The target is a thioredoxin family protein from Lyngbya confervoides, or possibly one domain of it: MPVLVSFWAPWCGLCRIVEPMLQQFHATSAPALKLVKINADENLSLARLYQLKSIPALFLFVQGELVYRQDLLGDRHHIQASLAELVNCLGLVAR

The starting design is a 67-residue minibinder: GPNSESPEAALQVLRFMLRQAREAKKQGKLSKKEIKKAMKQAKEDLKKEFGDVDFSDFDKAVEEVLQ

In silico complex, binder last:
Amino acid sequence: MPVLVSFWAPWCGLCRIVEPMLQQFHATSAPALKLVKINADENLSLARLYQLKSIPALFLFVQGELVYRQDLLGDRHHIQASLAELVNCLGLVAR
Amino acid sequence: GPNSESPEAALQVLRFMLRQAREAKKQGKLSKKEIKKAMKQAKEDLKKEFGDVDFSDFDKAVEEVLQ
Repeated sequence: MPVLVSFWAPWCGLCRIVEPMLQQFHATSAPALKLVKINADENLSLARLYQLKSIPALFLFVQGELVYRQDLLGDRHHIQASLAELVNCLGLVAR
Repeated sequence: GPNSESPEAALQVLRFMLRQAREAKKQGKLSKKEIKKAMKQAKEDLKKEFGDVDFSDFDKAVEEVLQ
């Protein structure tokens, strides 16, 4: 089962835009995907460990390996582009 | 969320995170206290999404890293 980890924080305004986009993506394009949210504000050590450039950040794990990472999501267009890349990573070209 | 049929997926993500934390500790980039806090929060977040997961082996692995 693929796991998509979304790093978020309470101070992150863009994270409020990302959340509904991820829920829609999960429901319509990738229902077999497990979506996980990690509060990076309470996990500063994890943010430092991965050297996250910004929040929100998206990590895709397949069979325990990190196969996709995006941590430079500056606006809605970057989020949309990242979701399109996830479709390609998962082979989800049609529903 | 509802029962996941793949609790192994949660443990695989946690093991990856612990491997990275172990390497960061070895390089002096993370302290034992930071790792303990990070792993505790990651377990709580994954438990919310995967439900009942047996963390006993992961907890032992964390303690080995913290020693």

The site includes a largely helical stretch of the target from Glu42 to Tyr50 and neighbouring strands bearing Val3, Lys34 to Ile38, Phe61, Glu65 and Leu66. The binder meets it with two helices and the loop between them. Every structure and binding effect described here is computed, not measured. Each round edits the running best, which is initially the starting design.

Round 1 combines Ala9Ser, Gln20Leu and Lys29Ile, and predicted binding strength is lower than for the running best. Originally, Gln20 on the binder's first helix rests against target Leu49, while Ala9 and the loop residue Lys29 only graze the target. The variant has no reliable pose, and no single edit can be blamed.

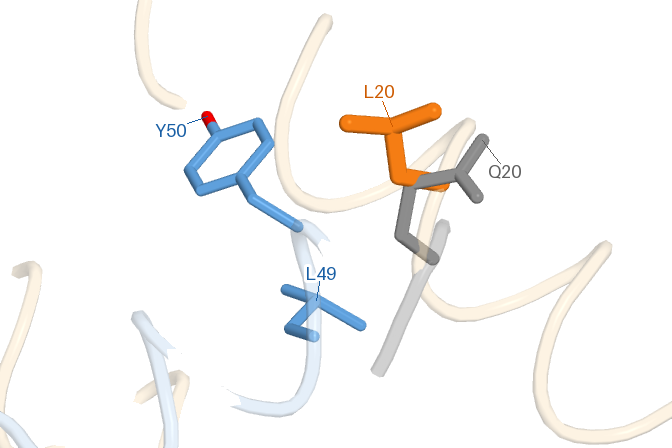
Gln20Leu is shown beside target Leu49 and Tyr50, with the old side chain gray, the new one orange and target residues blue. Dashes in these pictures mark polar contacts in a single prediction; the text follows the consensus of the predictions, so the two can differ.

Round 2 tries Gln20Val alone, which makes the design a poorer predicted binder. Valine is shorter than glutamine and less comfortable in a helix, so it may support the contact with target Leu49 less well in this design. Without a dependable pose, that remains a guess.

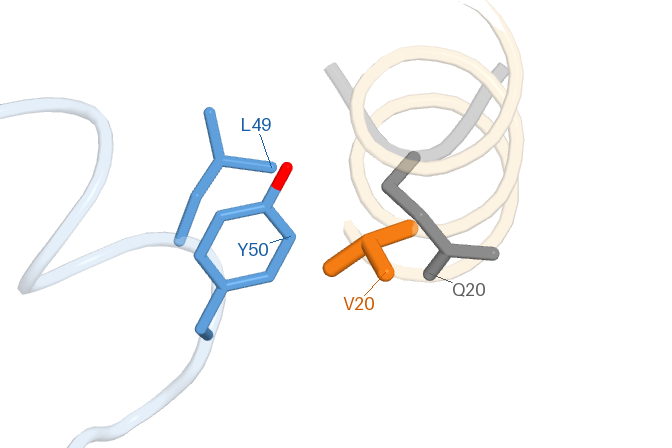
Gln20Val is shown with target Leu49 and Tyr50.

Round 3 introduces Phe16Met, Leu30Ala and Leu46Met, and the computed affinity declines. All three positions make nonpolar contacts: Phe16 with target Tyr50, Phe61 and Leu66, Leu30 with target Ser45 and Leu49, and the binder's Leu46 with target Val36. The variant cannot be placed with confidence, and the edits cannot be judged separately.

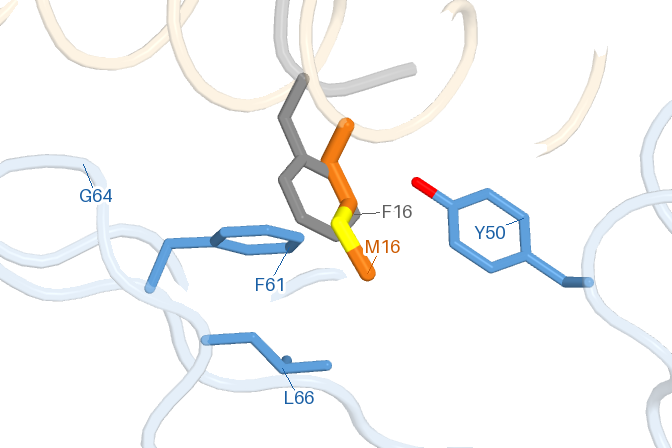
Phe16Met is shown among target Tyr50, Phe61, Gly64 and Leu66.

In round 4, introducing Gln12Gly is expected to raise binding greatly. Gln12, on the first helix, lies against target Gln63 and Gly64 and hydrogen bonds to the Gly64 backbone. Glycine merely brushes Gly64, while Ala38 on the binder's second helix gains contact with target Ser45. Removing the side chain may let the whole binder settle into a better fit, outweighing the lost hydrogen bond. The edit joins the running best.

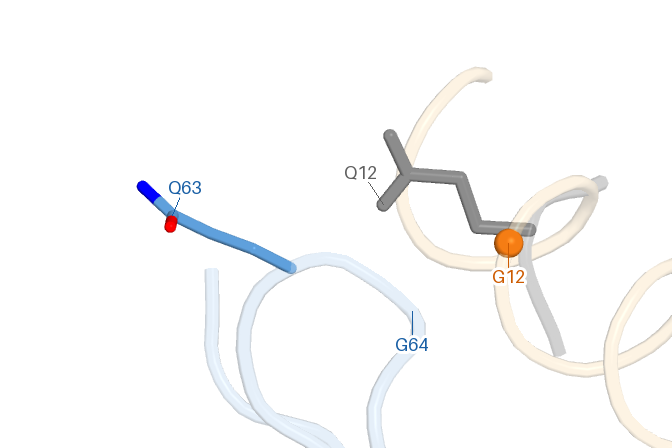
Gln12Gly is shown next to target Gln63 and Gly64.

Round 5 tests Lys33Ala, and modelled binding strength seems level with the running best. Neither side chain keeps a steady contact with the target from this position on the second helix, which probably explains the indifference. Lys33 stays.

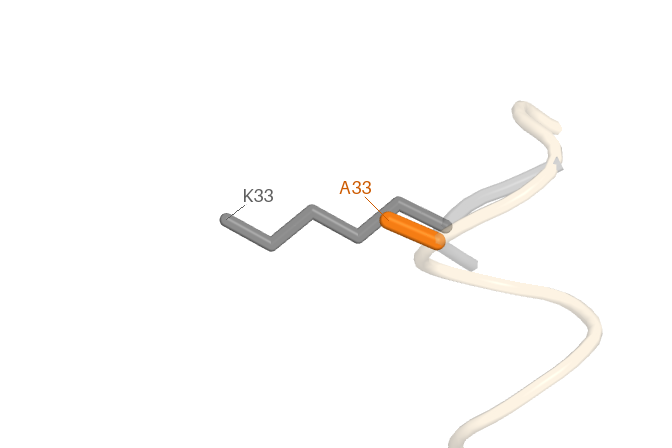
Lys33Ala is shown with no target residue near enough to draw.

Round 6 brings Asn3His, Ala21Trp and Glu49Asp, which together make a far poorer predicted binder. Beforehand, Asn3 grazes target Met1, Ala21 sits against target Leu49, and Glu49 lies on target Val36 with a backbone hydrogen bond to target Lys34. Tryptophan may be too bulky for the space alanine occupies, but the variant gives no trustworthy pose and any of the edits could contribute.

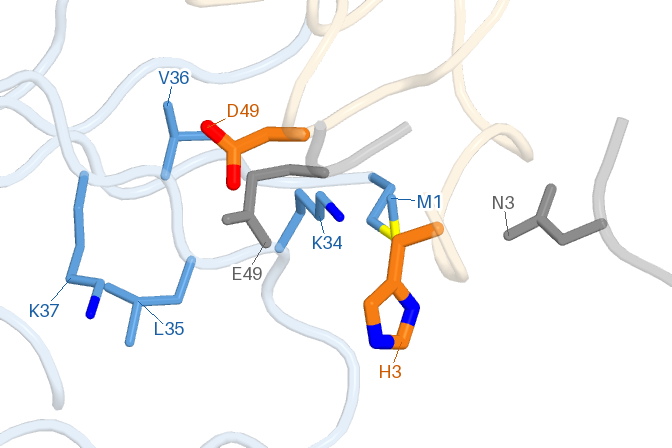
Glu49Asp and Asn3His are shown with target Met1 and Lys34 to Lys37.

Round 7 makes the edit Phe50Val, and the computed affinity declines sharply. At the end of the second helix, Phe50 spreads across target Val3, Lys34 and Val36. Valine retains only a glancing contact with Lys34. This patch of strands appears to need a large nonpolar side chain to cover it.

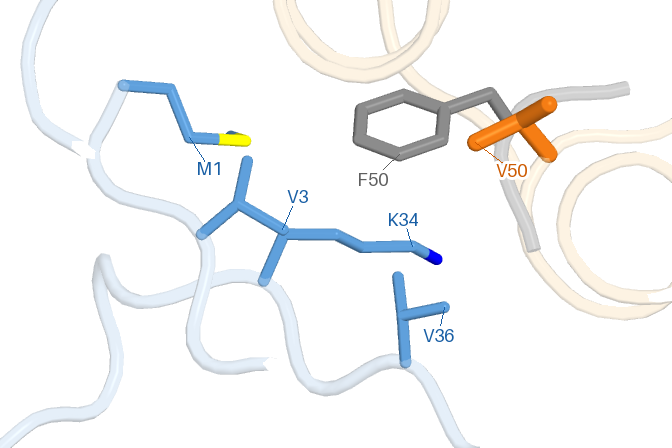
Phe50Val is shown against target Met1, Val3, Lys34 and Val36.

In round 8, introducing Phe16Ser is predicted to raise binding substantially. Serine keeps the contact with target Phe61 but gives up Tyr50 and Leu66. Meanwhile, the binder's Met17 gains target Leu46, and its Gln20 gains target Tyr50. An aromatic ring looks well suited to such nonpolar surroundings, yet here it may prop the first helix away from a better position. Ser16 is carried forward.

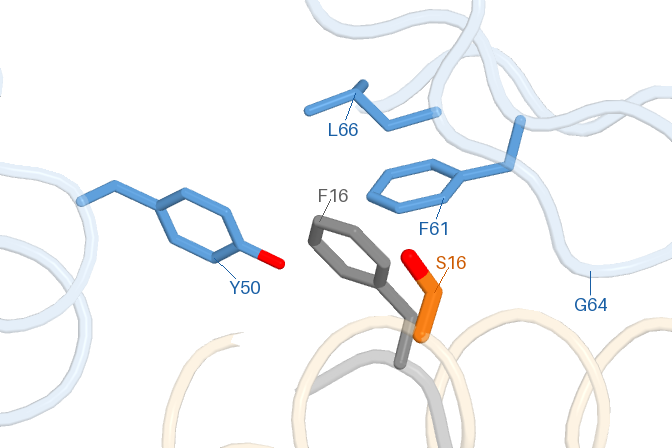
Phe16Ser is shown among target Tyr50, Phe61, Gly64 and Leu66.

Round 9 returns to Gln20Val, and predicted binding strength seems level with the running best. Valine touches target Leu49 and Tyr50 just as glutamine does, and the binder's Gln41 gains a hydrogen bond to the backbone of target Ser45. The edit that was costly in round 2 is tolerated alongside Gly12 and Ser16, perhaps because the helix now sits where a shorter side chain suffices. Gln20 is retained.

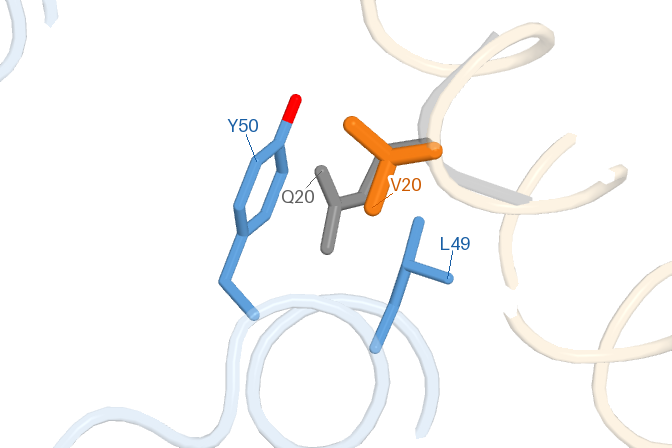
Gln20Val is shown beside target Leu49 and Tyr50.

Round 10 tries Val13Ala, which makes the design a much poorer predicted binder. Val13, on the first helix, nestles against target Val3 and Phe61, and the alanine variant has no reliable pose. Trimming presumably leaves a gap in this nonpolar contact. Smaller side chains help at positions 12 and 16, but the benefit does not extend to position 13.

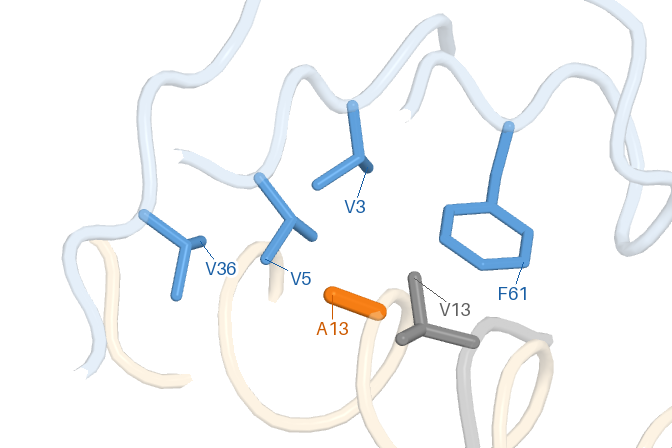
Val13Ala is shown with target Val3, Val5, Val36 and Phe61.

Round 11 tests Pro7Ala, and the computed affinity holds steady. Neither residue, near the start of the first helix, engages the target consistently. Contact with target Met1 shifts from the binder's Ala9 to its Glu5, with no apparent net benefit. Pro7 stays.

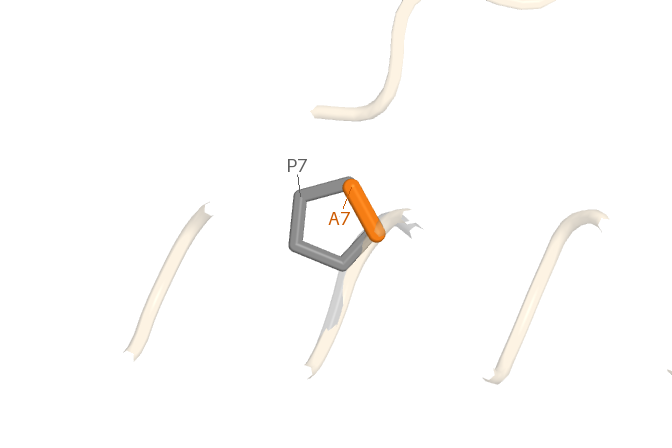
Pro7Ala is shown with no target residue close enough to appear.

In round 12, introducing Glu49Val is expected to leave binding intact. Valine lies against target Lys34 and Val36, although the backbone hydrogen bond to Lys34 disappears. The binder's Gln41 also switches its hydrogen bond from the backbone of target Glu42 to that of target Leu46. Nonpolar contact may offset what is lost, and the running best keeps Glu49.

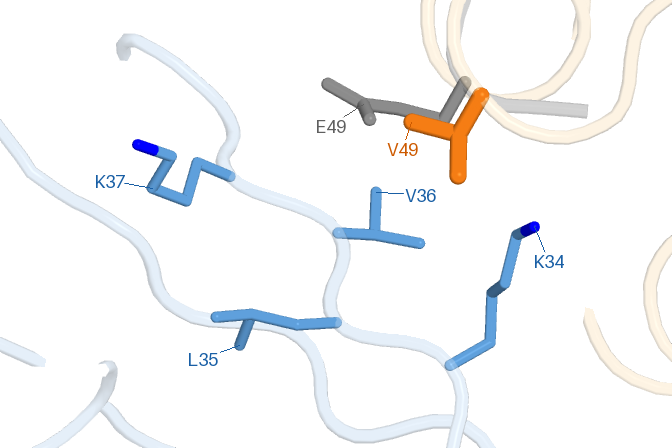
Glu49Val is shown along target Lys34, Leu35, Val36 and Lys37.

Round 13 combines Ala21Lys, Ala24Asp and Gln41Phe, and modelled binding strength is far lower than for the running best. Both alanines lie by target Leu49, Ala24 only loosely, while Gln41 touches target Asn43 and hydrogen bonds to the backbone of target Glu42. The edits put charges beside a leucine and remove a hydrogen-bonding side chain. Either could be costly, but no convincing pose emerges and the edits are not separated.

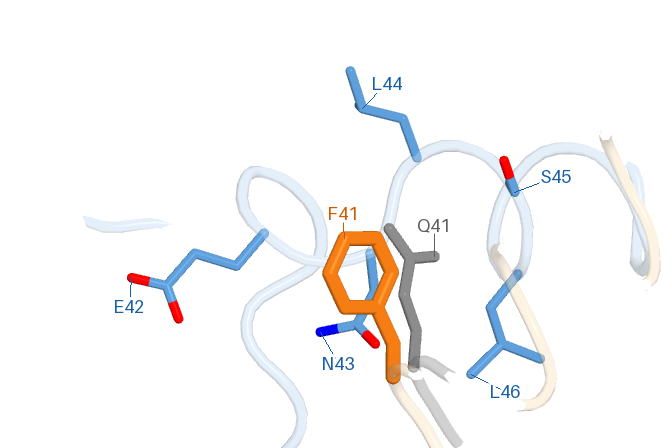
Gln41Phe is shown near target Glu42 to Leu46, with the variant laid onto the earlier design's pose.

Round 14 brings Lys29Arg, Gln41Glu and Asp45Glu, which make the design a better predicted binder. Where Lys29 only skims the target, Arg29 reaches from the loop to hydrogen bond with target Gln51 and the backbone of target Arg48 and Leu49. On the second helix, Glu41 trades the bond to target Glu42 for bonds to the backbone of target Ser45 and Leu46. Glu45 keeps aspartate's contact with target Ile38 and its hydrogen bond to target Asn43, though it comes near the like charge of target Glu42. The binder's Glu49 also gains a salt bridge with target Lys34.

The first turn of a helix exposes backbone NH groups that suit a carboxylate, and the last turn exposes carbonyls that suit arginine. Glu41 and Arg29 may therefore cap opposite ends of the target's helix. The gain belongs to the three edits together, and all are kept.

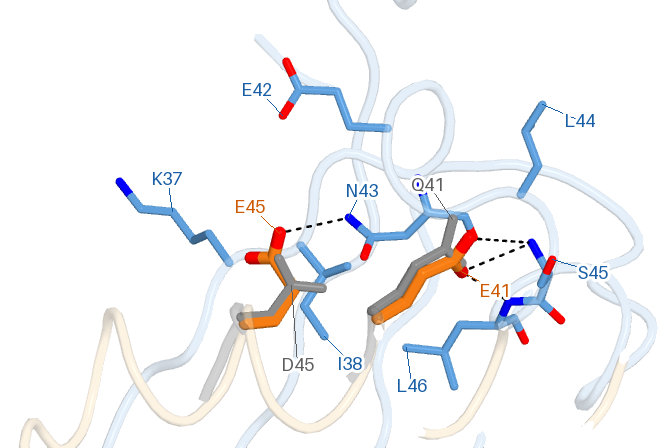
Gln41Glu and Asp45Glu are shown with target Ile38 and Glu42 to Leu46.

Round 15 tests Glu5Pro, and the computed affinity holds steady. Glu5, in the binder's opening loop, has only a faint contact with target Met1. Proline loses it while the binder's Ser6 takes it up, so little seems to depend on this position. Glu5 stays.

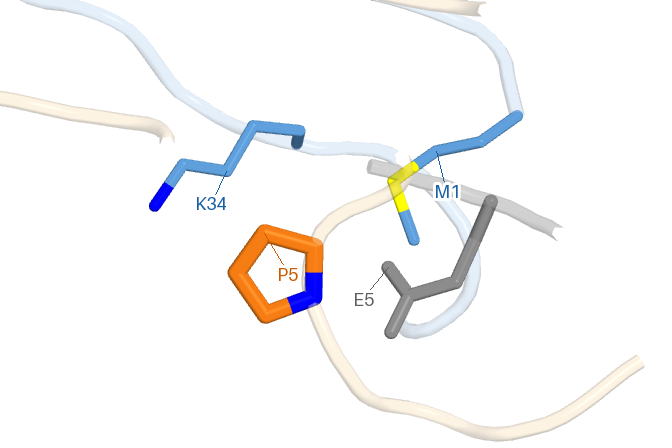
Glu5Pro is shown near target Met1 and Lys34, with the old binder laid onto the new pose.

In round 16, introducing Gln20His, Arg29Glu and Ala42Glu is predicted to lower binding greatly. His20 keeps its contacts with target Leu49 and Tyr50 and adds a hydrogen bond to the Leu49 backbone. Glu29 still bonds to target Gln51 but loses arginine's backbone bonds, as expected of a carboxylate facing carbonyls. The binder's Glu42 places a charge against target Leu46, where alanine sat. These last two changes plausibly outweigh the added contacts, including those of the binder's Met17 and Ala38 with target Leu49, but neither is tested alone.

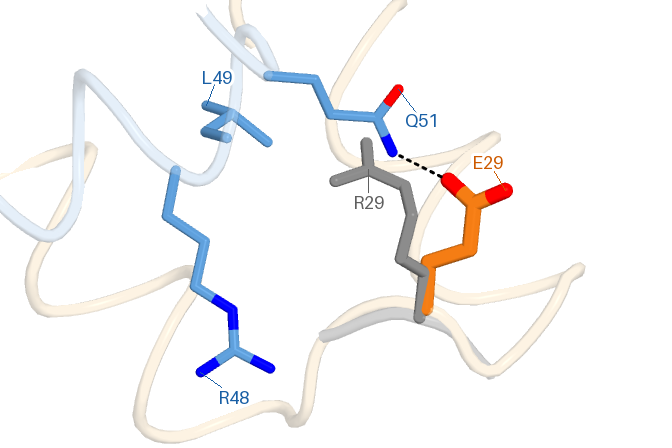
Arg29Glu is shown with target Arg48, Leu49 and Gln51.

The best design overall comes from round 14 and carries Gln12Gly, Phe16Ser, Lys29Arg, Gln41Glu and Asp45Glu. It is predicted to bind far better than the starting design, with a confidently modelled interface.

Its sequence is: GPNSESPEAALGVLRSMLRQAREAKKQGRLSKKEIKKAMKEAKEELKKEFGDVDFSDFDKAVEEVLQ

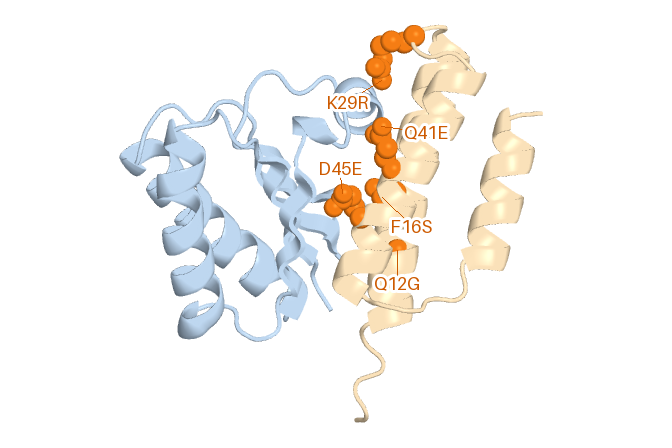
The final complex is shown with the target pale blue, the binder pale orange and the side chains that differ from the start as orange spheres.

Against this target, the predictions favor firm nonpolar cover of the strands, with the binder's Val13 on target Val3 and Phe61 and its Phe50 on target Val3, Lys34 and Val36. Shrinking either is heavily penalized. At binder positions 12 and 16 they favor small residues, glycine and serine, even at the cost of existing contacts. The binder's Met17, Gln20, Ala21, Leu30 and Ala42 then cover target Leu46, Leu49 and Tyr50.

Around that core, the predictions favor Arg29, Glu41 and Glu45 as a set, hydrogen bonding at the ends of the target's helix. Binder positions 5, 7, 33 and 49 tolerate the substitutions tried, as does position 20 with valine once Gly12 and Ser16 are present. Bulk or charge at positions 21, 24 and 42, an aromatic ring at 41 and an acid at 29 seem best avoided, although that evidence comes only from combined edits.